# Side-chain changes in a minibinder against a Klebsiella pneumoniae EAL domain-containing protein

The target is an EAL domain-containing protein from Klebsiella pneumoniae, and the sequence used here may represent a single domain of it. The site consists of a β-strand near the end of that sequence and the helices beside it, which together present both hydrophobic and acidic side chains. All structures and effects on binding described here are computed, and none has been measured.

Target sequence: HSQIAFSQTYRIDKENVIFGSESLYKEHKERIIMLGLLTEAIRENQFVVYYQPKYSFINSDVAGAEALIRWYHPNYGFIPPDNFIPFAEKVDLIHSITAMVITTVFSFSQQVNSISFSINLSGKDFENSTLLNHIDKMAELYEVNPCRIIFEITESV

Starting minibinder, 88 residues: MRHWNITLRVGDDAYPLALFEIRDARGRIRYKIVLASSLGLDPEEIARLIDSDDDEVEDVGDYTVVVSSSLARALRALRRAARRRRRR

The predicted pose of the binder on its target:
Amino acid sequence: HSQIAFSQTYRIDKENVIFGSESLYKEHKERIIMLGLLTEAIRENQFVVYYQPKYSFINSDVAGAEALIRWYHPNYGFIPPDNFIPFAEKVDLIHSITAMVITTVFSFSQQVNSISFSINLSGKDFENSTLLNHIDKMAELYEVNPCRIIFEITESV
Amino acid sequence: MRHWNITLRVGDDAYPLALFEIRDARGRIRYKIVLASSLGLDPEEIARLIDSDDDEVEDVGDYTVVVSSSLARALRALRRAARRRRRR
């Protein structure tokens, strides 16, 4: 734990190496714990996908659904995406979560064939050169018509 | 030809894109992105932001077409063009 704390402390504040080291040490321990929880969540299928309907203003029909990732932890209960997605991006676990969402949505789309599905992607997901190959494989496996899928990438302003 | 629909969101603006995987004359995989010119992204600015000799940006009718060997590079250039448009 000392190497990470030393590097960050040296950049931030030379006067408070000891205090900075203690704070960074606690943050490092919290990150290790969260990394373990996320890794376990992926392995133990603790993520589920919720579908939020999208309605057409013109004909008042359901035009599609947005796939929303939800983490239900057996002991902590529901963990909001804002509490884990940014961390998953930082530790490069977001791609595993995204792949699972894609598989889930493509499988579910076989049961509901009249609507489109929106899938949220992290900007980091397109830095993963294998993502398109996974999408194509799942589309083939589940016989998904691409016109039914909308990938959404959000850039914070 | 299979294509994927991507919506790039920057602030309150949405940029619908169509993504195609194609092969060039040498059989290499390329990513073709098509978006409506009416979305207001400047093709010359996109080309400058890509900054790659291996990539092409063209106006074809009412559409802008970006062809790149790297999907990440093309999407980054499109995001940057969209951010610059908002700042103007």
């Amino acid at each position: 734990h000392s190497q990470i704390a030393f590097s960050q402390t040296y950049r931030i504040d030379k006067e408070n190496v000891i205090f900075g080291s203690e704070s960074l040490y606690k943050e490092h321990k919290e990150r290790i714990i969260m990394l373990g929880l996320l890794t376990e969540a992926i392995r133990e299928n603790q993520f589920v996908v919720y579908y939020q309907p999208k309605y057409s203003f013109i004909n008042s029909d359901v035009a599609g659904a947005e796939a929303l990732i939800r983490w239900y932890h057996p002991n902590y209960g529901f963990i909001p995406p804002d509490n884990f997605i940014p961390f998953a991006e930082k530790v490069d676990l977001i791609h595993s979560i995204t792949a699972m969402v894609i598989t889930t949505v493509f499988s579910f789309s076989q049961q509901v064939n009249s609507i489109s599905f929106s899938i949220n992607l992290s900007g980091k997901d397109f830095e993963n050169s294998t993502l398109l190959n996974h999408i194509d494989k799942m589309a083939e496996l589940y016989e998904v018509n691409p016109c039914r899928i909308i990938f959404e990438i959000t850039e914070s302003v | 030809m299979r294509h994927w629909n991507i919506t790039l969101r920057v602030g309150d603006d949405a940029y619908p894109l169509a993504l195609f995987e194609i092969r060039d004359a040498r059989g290499r995989i390329r990513y073709k992105i098509v978006l409506a010119s009416s979305l207001g992204l400047d093709p010359e600015e996109i080309a400058r932001l890509i900054d790659s000799d291996d990539d092409e940006v063209e106006d074809v009718g009412d559409y802008t077409v970006v062809v790149s060997s790297s999907l990440a590079r093309a999407l980054r250039a499109l995001r940057r063009a969209a951010r610059r448009r908002r700042r103007r």

In the starting model, the binder's first strand pairs with the target strand through backbone hydrogen bonds to F151, I153 and E155. Binder W4 lies among target F106, I135, A139, P146, I149 and F151. The binder's second and third strands reach target L132, while its second helix covers F126 and forms salt bridges with E155. Each round alters the running best, initially this starting design, and is compared with it.

## Round 1: N5A

N5A is predicted to weaken binding. Binder N5, in the first strand, hydrogen-bonds through its backbone to target F151. Alanine keeps that bond and adds packing against target I150, so the contacts do not explain the decline. The change is not kept.

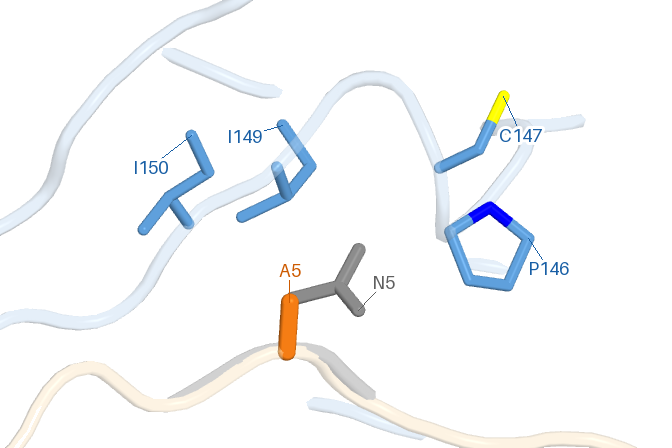
N5A near target P146, C147, I149 and I150, with the old side chain in gray, the new one in orange and target residues in blue. Each close-up shows one of several predicted models, with close polar atoms joined by dashes; the text counts only contacts that most of the models share.

## Round 2: L19M

The prediction for L19M is neutral. Binder L19 extends from the second strand to target L132, whereas methionine makes no consistent contact with the target. Methionine is similarly large and hydrophobic, which may matter more here than that particular contact. Leucine stays.

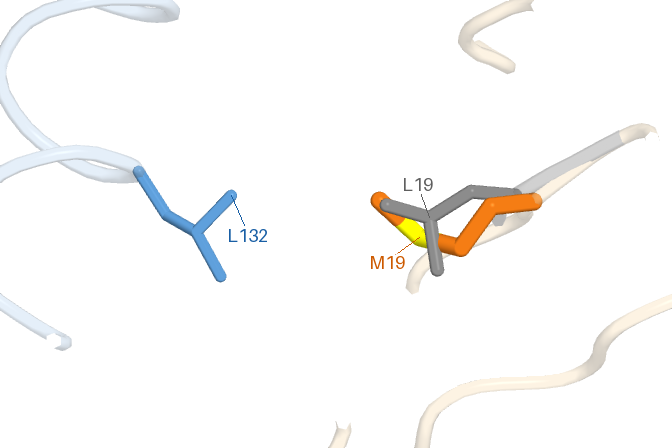
L19M beside target L132.

## Round 3: H3W

H3W comes out behind in the prediction. Binder H3, in the loop before the first strand, only grazes target P146. Tryptophan packs against both P146 and C147, but binder R2 loses its packing on P146 and binder W4 loses its hydrogen bond to target D136. The large ring appears to gain its contacts at its neighbors' expense, and it is discarded.

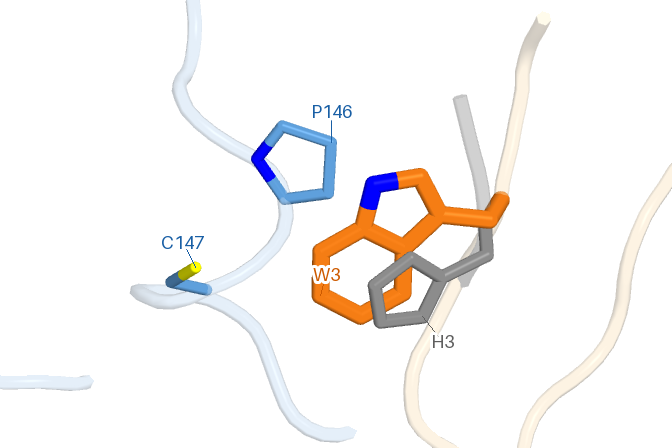
H3W with target P146 and C147.

## Round 4: L75K+R86K

Together, L75K and R86K are expected to reduce affinity sharply, and the model can no longer place the binder with confidence. Both positions lie in the binder's second helix, where L75 rests on target F126 and R86 has no stable target contact. Putting a charged lysine against an aromatic, hydrophobic surface is the likelier cause, although the changes are not tested separately. Neither is retained.

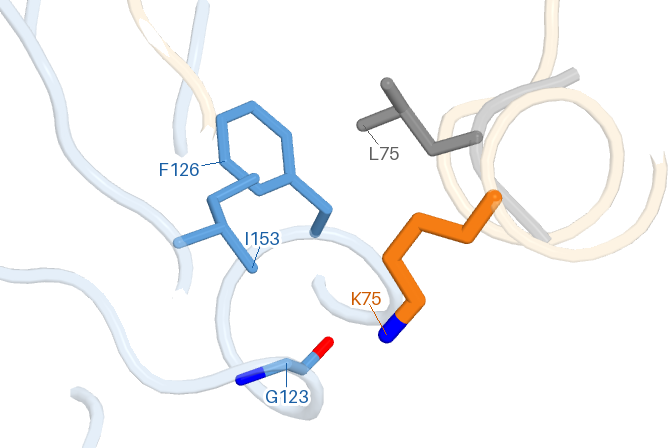
L75K, overlaid on the earlier design's pose, with target G123, F126 and I153.

## Round 5: L49S+V60Y

L49S+V60Y leaves predicted binding essentially unchanged. Binder position 49, in the first helix, and position 60, in the fourth strand, make no lasting target contact before or after. Binder T7 picks up packing against target E152, without evident benefit. The starting design remains the running best.

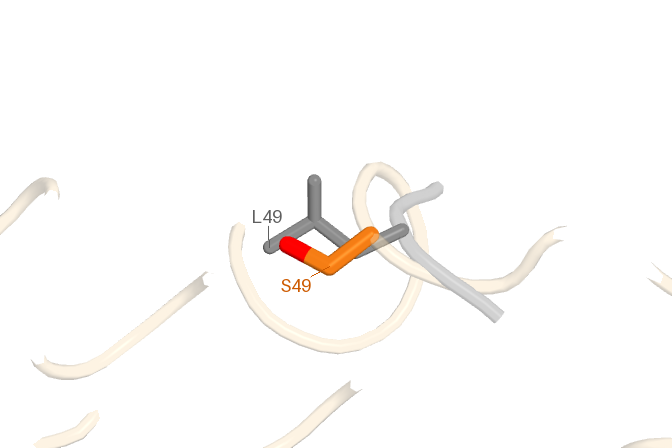
L49S, with no target residue close enough to be drawn.

## Round 6: L19S

L19S is predicted to be strongly deleterious. Leucine at this second-strand position packs against target L132, and with serine no reliable binding pose emerges. Since methionine is tolerated without a steady target contact, losing L132 is probably not the whole explanation. A large hydrophobic residue may also support the binder's own packing beneath the interface, which a small polar one cannot do. The change is dropped.

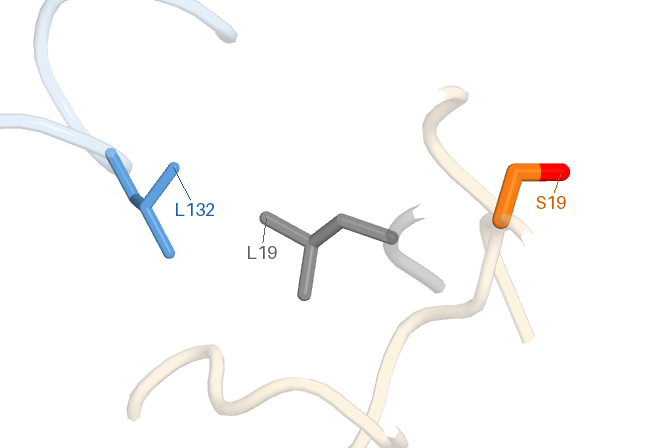
L19S, superimposed on the earlier design's pose, beside target L132.

## Round 7: N5I

Affinity is expected to fall with N5I. The backbone hydrogen bond from this binder position to target F151 persists, and isoleucine adds no contact. Although isoleucine generally suits β-strands, it joins alanine in ranking below asparagine, for reasons the contacts do not reveal. N5 is kept.

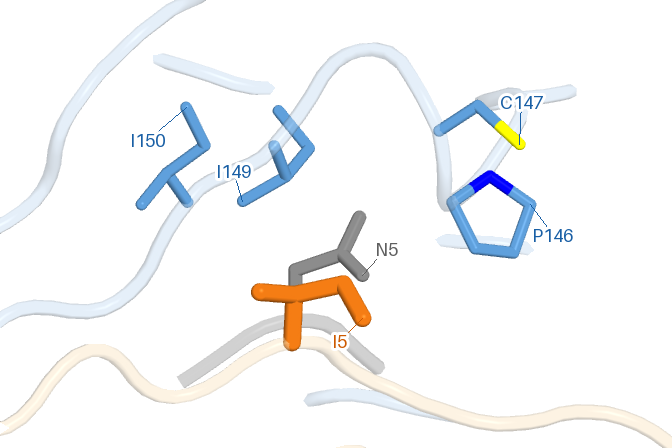
N5I near target P146, C147, I149 and I150.

## Round 8: V10A

V10A has no appreciable effect on predicted binding. Binder V10, in the first strand, packs against target E155, and the shorter alanine gives up that contact. This packing therefore seems to contribute little. With nothing gained, valine remains.

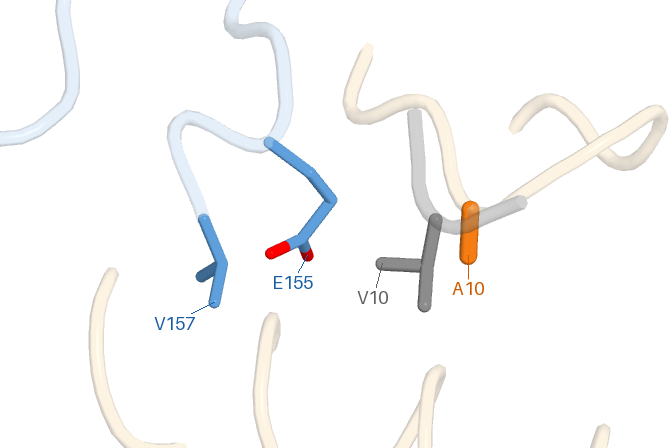
V10A with target E155 and V157.

## Round 9: N5P

N5P falls far behind in the prediction, even though a backbone hydrogen bond to target F151 survives. Proline lacks an amide hydrogen and restricts the backbone, so it may strain the binder strand where it pairs with the target. That could explain why it fares worse than alanine or isoleucine. The running best is still the starting design.

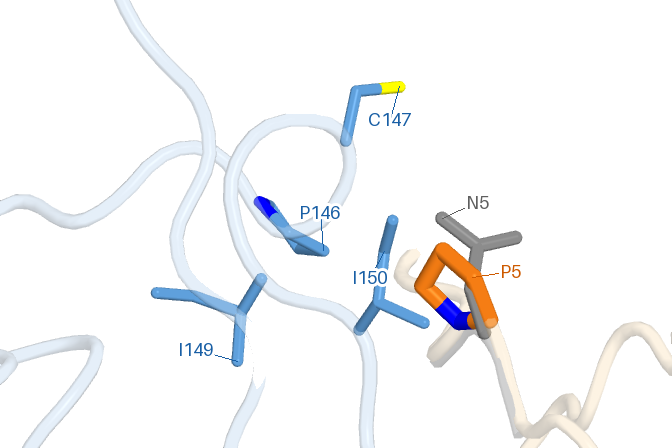
N5P near target P146, C147, I149 and I150.

## Round 10: T7I

T7I is predicted to strengthen binding. Binder T7 sits within the paired strand, with backbone hydrogen bonds to target F151 and I153. Isoleucine preserves these and adds packing against target I150. It shares threonine's strand-favoring β-branched shape but replaces the hydroxyl with hydrocarbon, plausibly a better match for a hydrophobic neighbor. The T7I design becomes the running best.

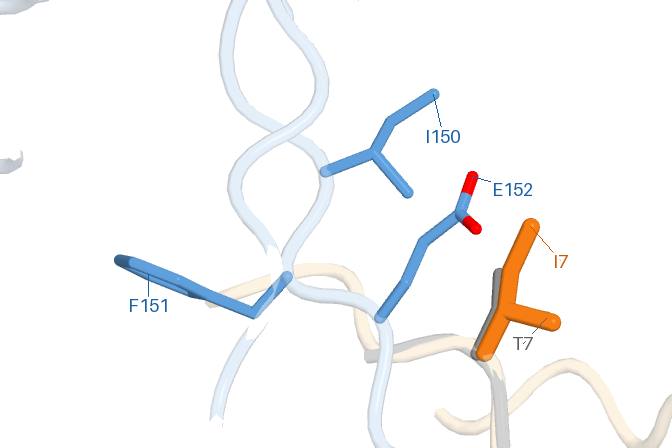
T7I against target I150, F151 and E152.

## Round 11: L8R+E21A

A large loss of affinity is expected for L8R+E21A, which yields no dependable model of the complex. In the running best, binder L8 packs from the first strand against target I153, and binder E21, in the second strand, lies close to the like-charged target D136. Removing that repulsion would ordinarily help, so suspicion falls on the arginine introduced at a hydrophobic contact. The pair cannot settle the question, and both changes are set aside.

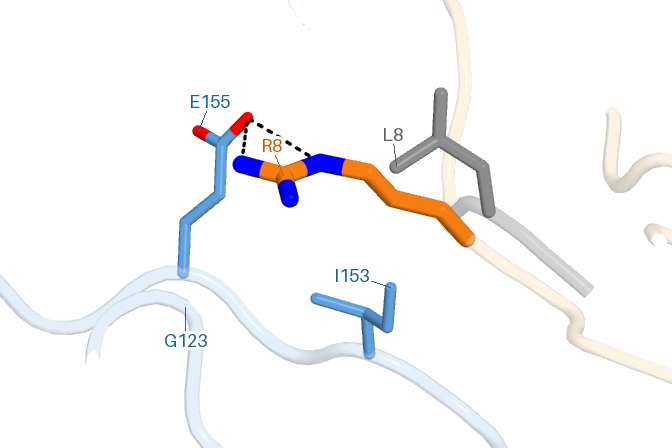
L8R with target G123, I153 and E155.

## Round 12: E21R+L75F

E21R+L75F comes out ahead in the prediction. At binder position 21, arginine replaces the like-charge pairing with target D136 by a salt bridge. At position 75, phenylalanine keeps leucine's packing on target F126 and also reaches I153. Packing of binder V10 on target E155 and of binder L19 on target L132, seen in the starting design, is also regained.

Both changes make chemical sense, one complementing an acid and the other covering more of a hydrophobic patch, but their separate contributions are unknown. They are carried forward with T7I.

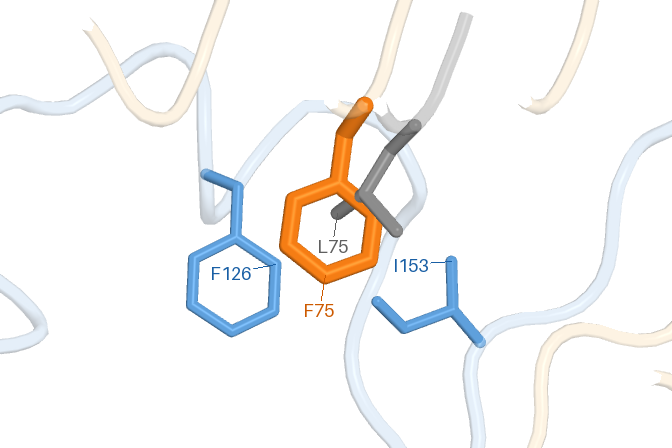
L75F against target F126 and I153.

## Round 13: R83N

R83N is predicted to be neutral. Binder R83, in the second helix, forms a salt bridge with target E155, and asparagine makes a hydrogen bond to the same residue. An uncharged polar partner apparently suffices here, but it offers no advantage and is not adopted.

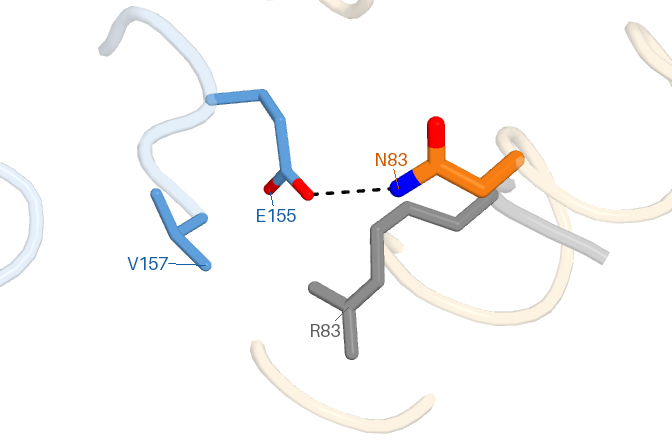
R83N with target E155 and V157.

## Round 14: R86A

R86A is expected to enhance affinity. Near the end of the binder's second helix, R86 makes only marginal contact with target V157. Alanine packs against that valine, and binder R79 gains packing on target G123. A small, nonpolar, helix-favoring side chain may let the helix settle more closely against the target. R86A joins T7I, E21R and L75F in the running best.

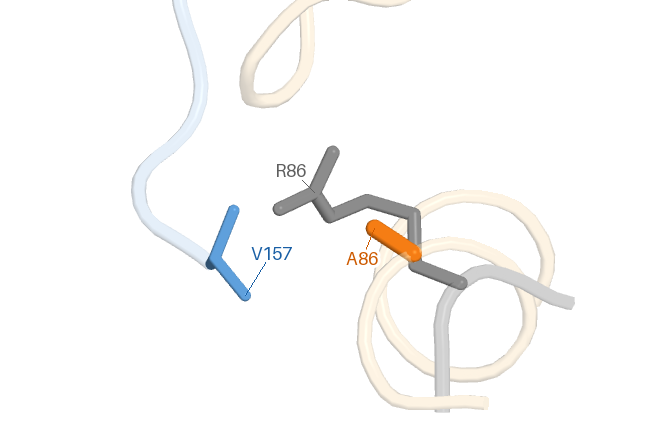
R86A beside target V157.

## Round 15: V10I+S70N

With V10I+S70N, the prediction stays about level. Isoleucine at binder position 10 packs on target E155 as valine does, while loop position 70 has no persistent target contact as either serine or asparagine. Binder R9 gains packing on target T154 and binder G11 forms a backbone hydrogen bond with E155, but binder R83 stops packing on E155. These shifts bring no clear net gain, and the pair is not carried forward.

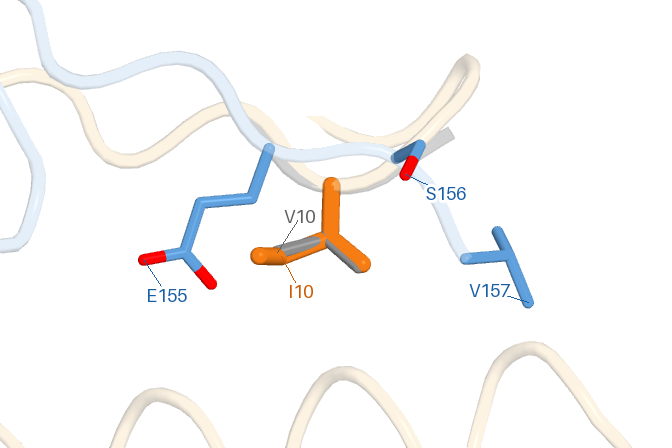
V10I with target E155, S156 and V157.

## Round 16: L19V

The model predicts that L19V weakens binding. Binder L19 now packs against both target F126 and L132, whereas the shorter valine only brushes L132. Binder F75 also loses target I153, and binder R79 loses its packing and hydrogen bond with target G123. Taken with methionine and serine, this suggests that position 19 needs length as well as hydrophobicity, perhaps to keep the neighboring helix seated. Leucine is retained.

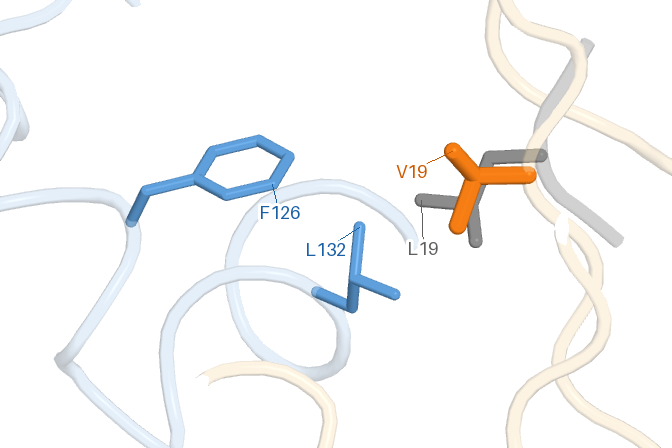
L19V with target F126 and L132.

## Round 17: R79L

R79L comes out roughly even in the prediction. From the second helix, binder R79 forms salt bridges with target E127 and E155, hydrogen-bonds to the backbone of G123, and packs on G123 and E155. Leucine keeps only the packing on E155.

Elsewhere, binder R9 gains packing on target T154, binder R83 packs on target V157, and binder R87 hydrogen-bonds to the V157 backbone, while binder V10 and R83 lose packing on E155. The new contacts may offset the losses, or the salt bridges may contribute little. The running best is unchanged.

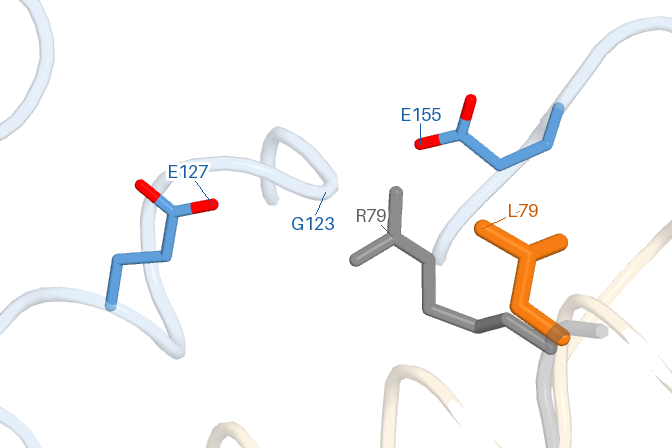
R79L with target G123, E127 and E155.

## The final design

The best design overall is T7I+E21R+L75F+R86A. It is predicted to bind much more strongly than the starting design, and its interface is modelled with confidence.

Final sequence: MRHWNIILRVGDDAYPLALFRIRDARGRIRYKIVLASSLGLDPEEIARLIDSDDDEVEDVGDYTVVVSSSLARAFRALRRAARRRARR

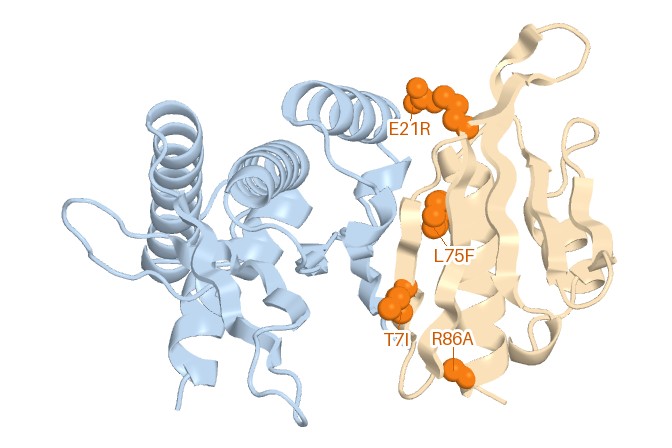
The final complex, with the target in pale blue, the binder in pale orange and side chains that differ from the start as orange spheres.

## What the target wants from a binder

The predictions favor a binder strand paired with target F151, I153 and E155 and lined with hydrophobic side chains. Binder W4 occupies the pocket around target F106, I135 and I149, and binder I6 and L8 cover target I153, although none of these is changed on its own. Isoleucine is preferred to threonine at binder position 7, against target I150. At position 5, asparagine outperforms alanine, isoleucine and especially proline.

Over target F126, L132 and I153, the predictions favor large hydrophobic residues: leucine or methionine at binder position 19, and phenylalanine at 75, the latter tested together with an arginine at 21 that complements target D136. Alanine at binder position 86 suits target V157 better than arginine does. Binder positions 10, 79 and 83, around target E155, are more forgiving, and their individual contacts appear replaceable.

The predictions argue against proline in the paired strand, tryptophan at position 3, and short or small polar side chains at 19. Charged residues at the hydrophobic positions 8 and 75 also look best avoided, though that inference rests on paired changes.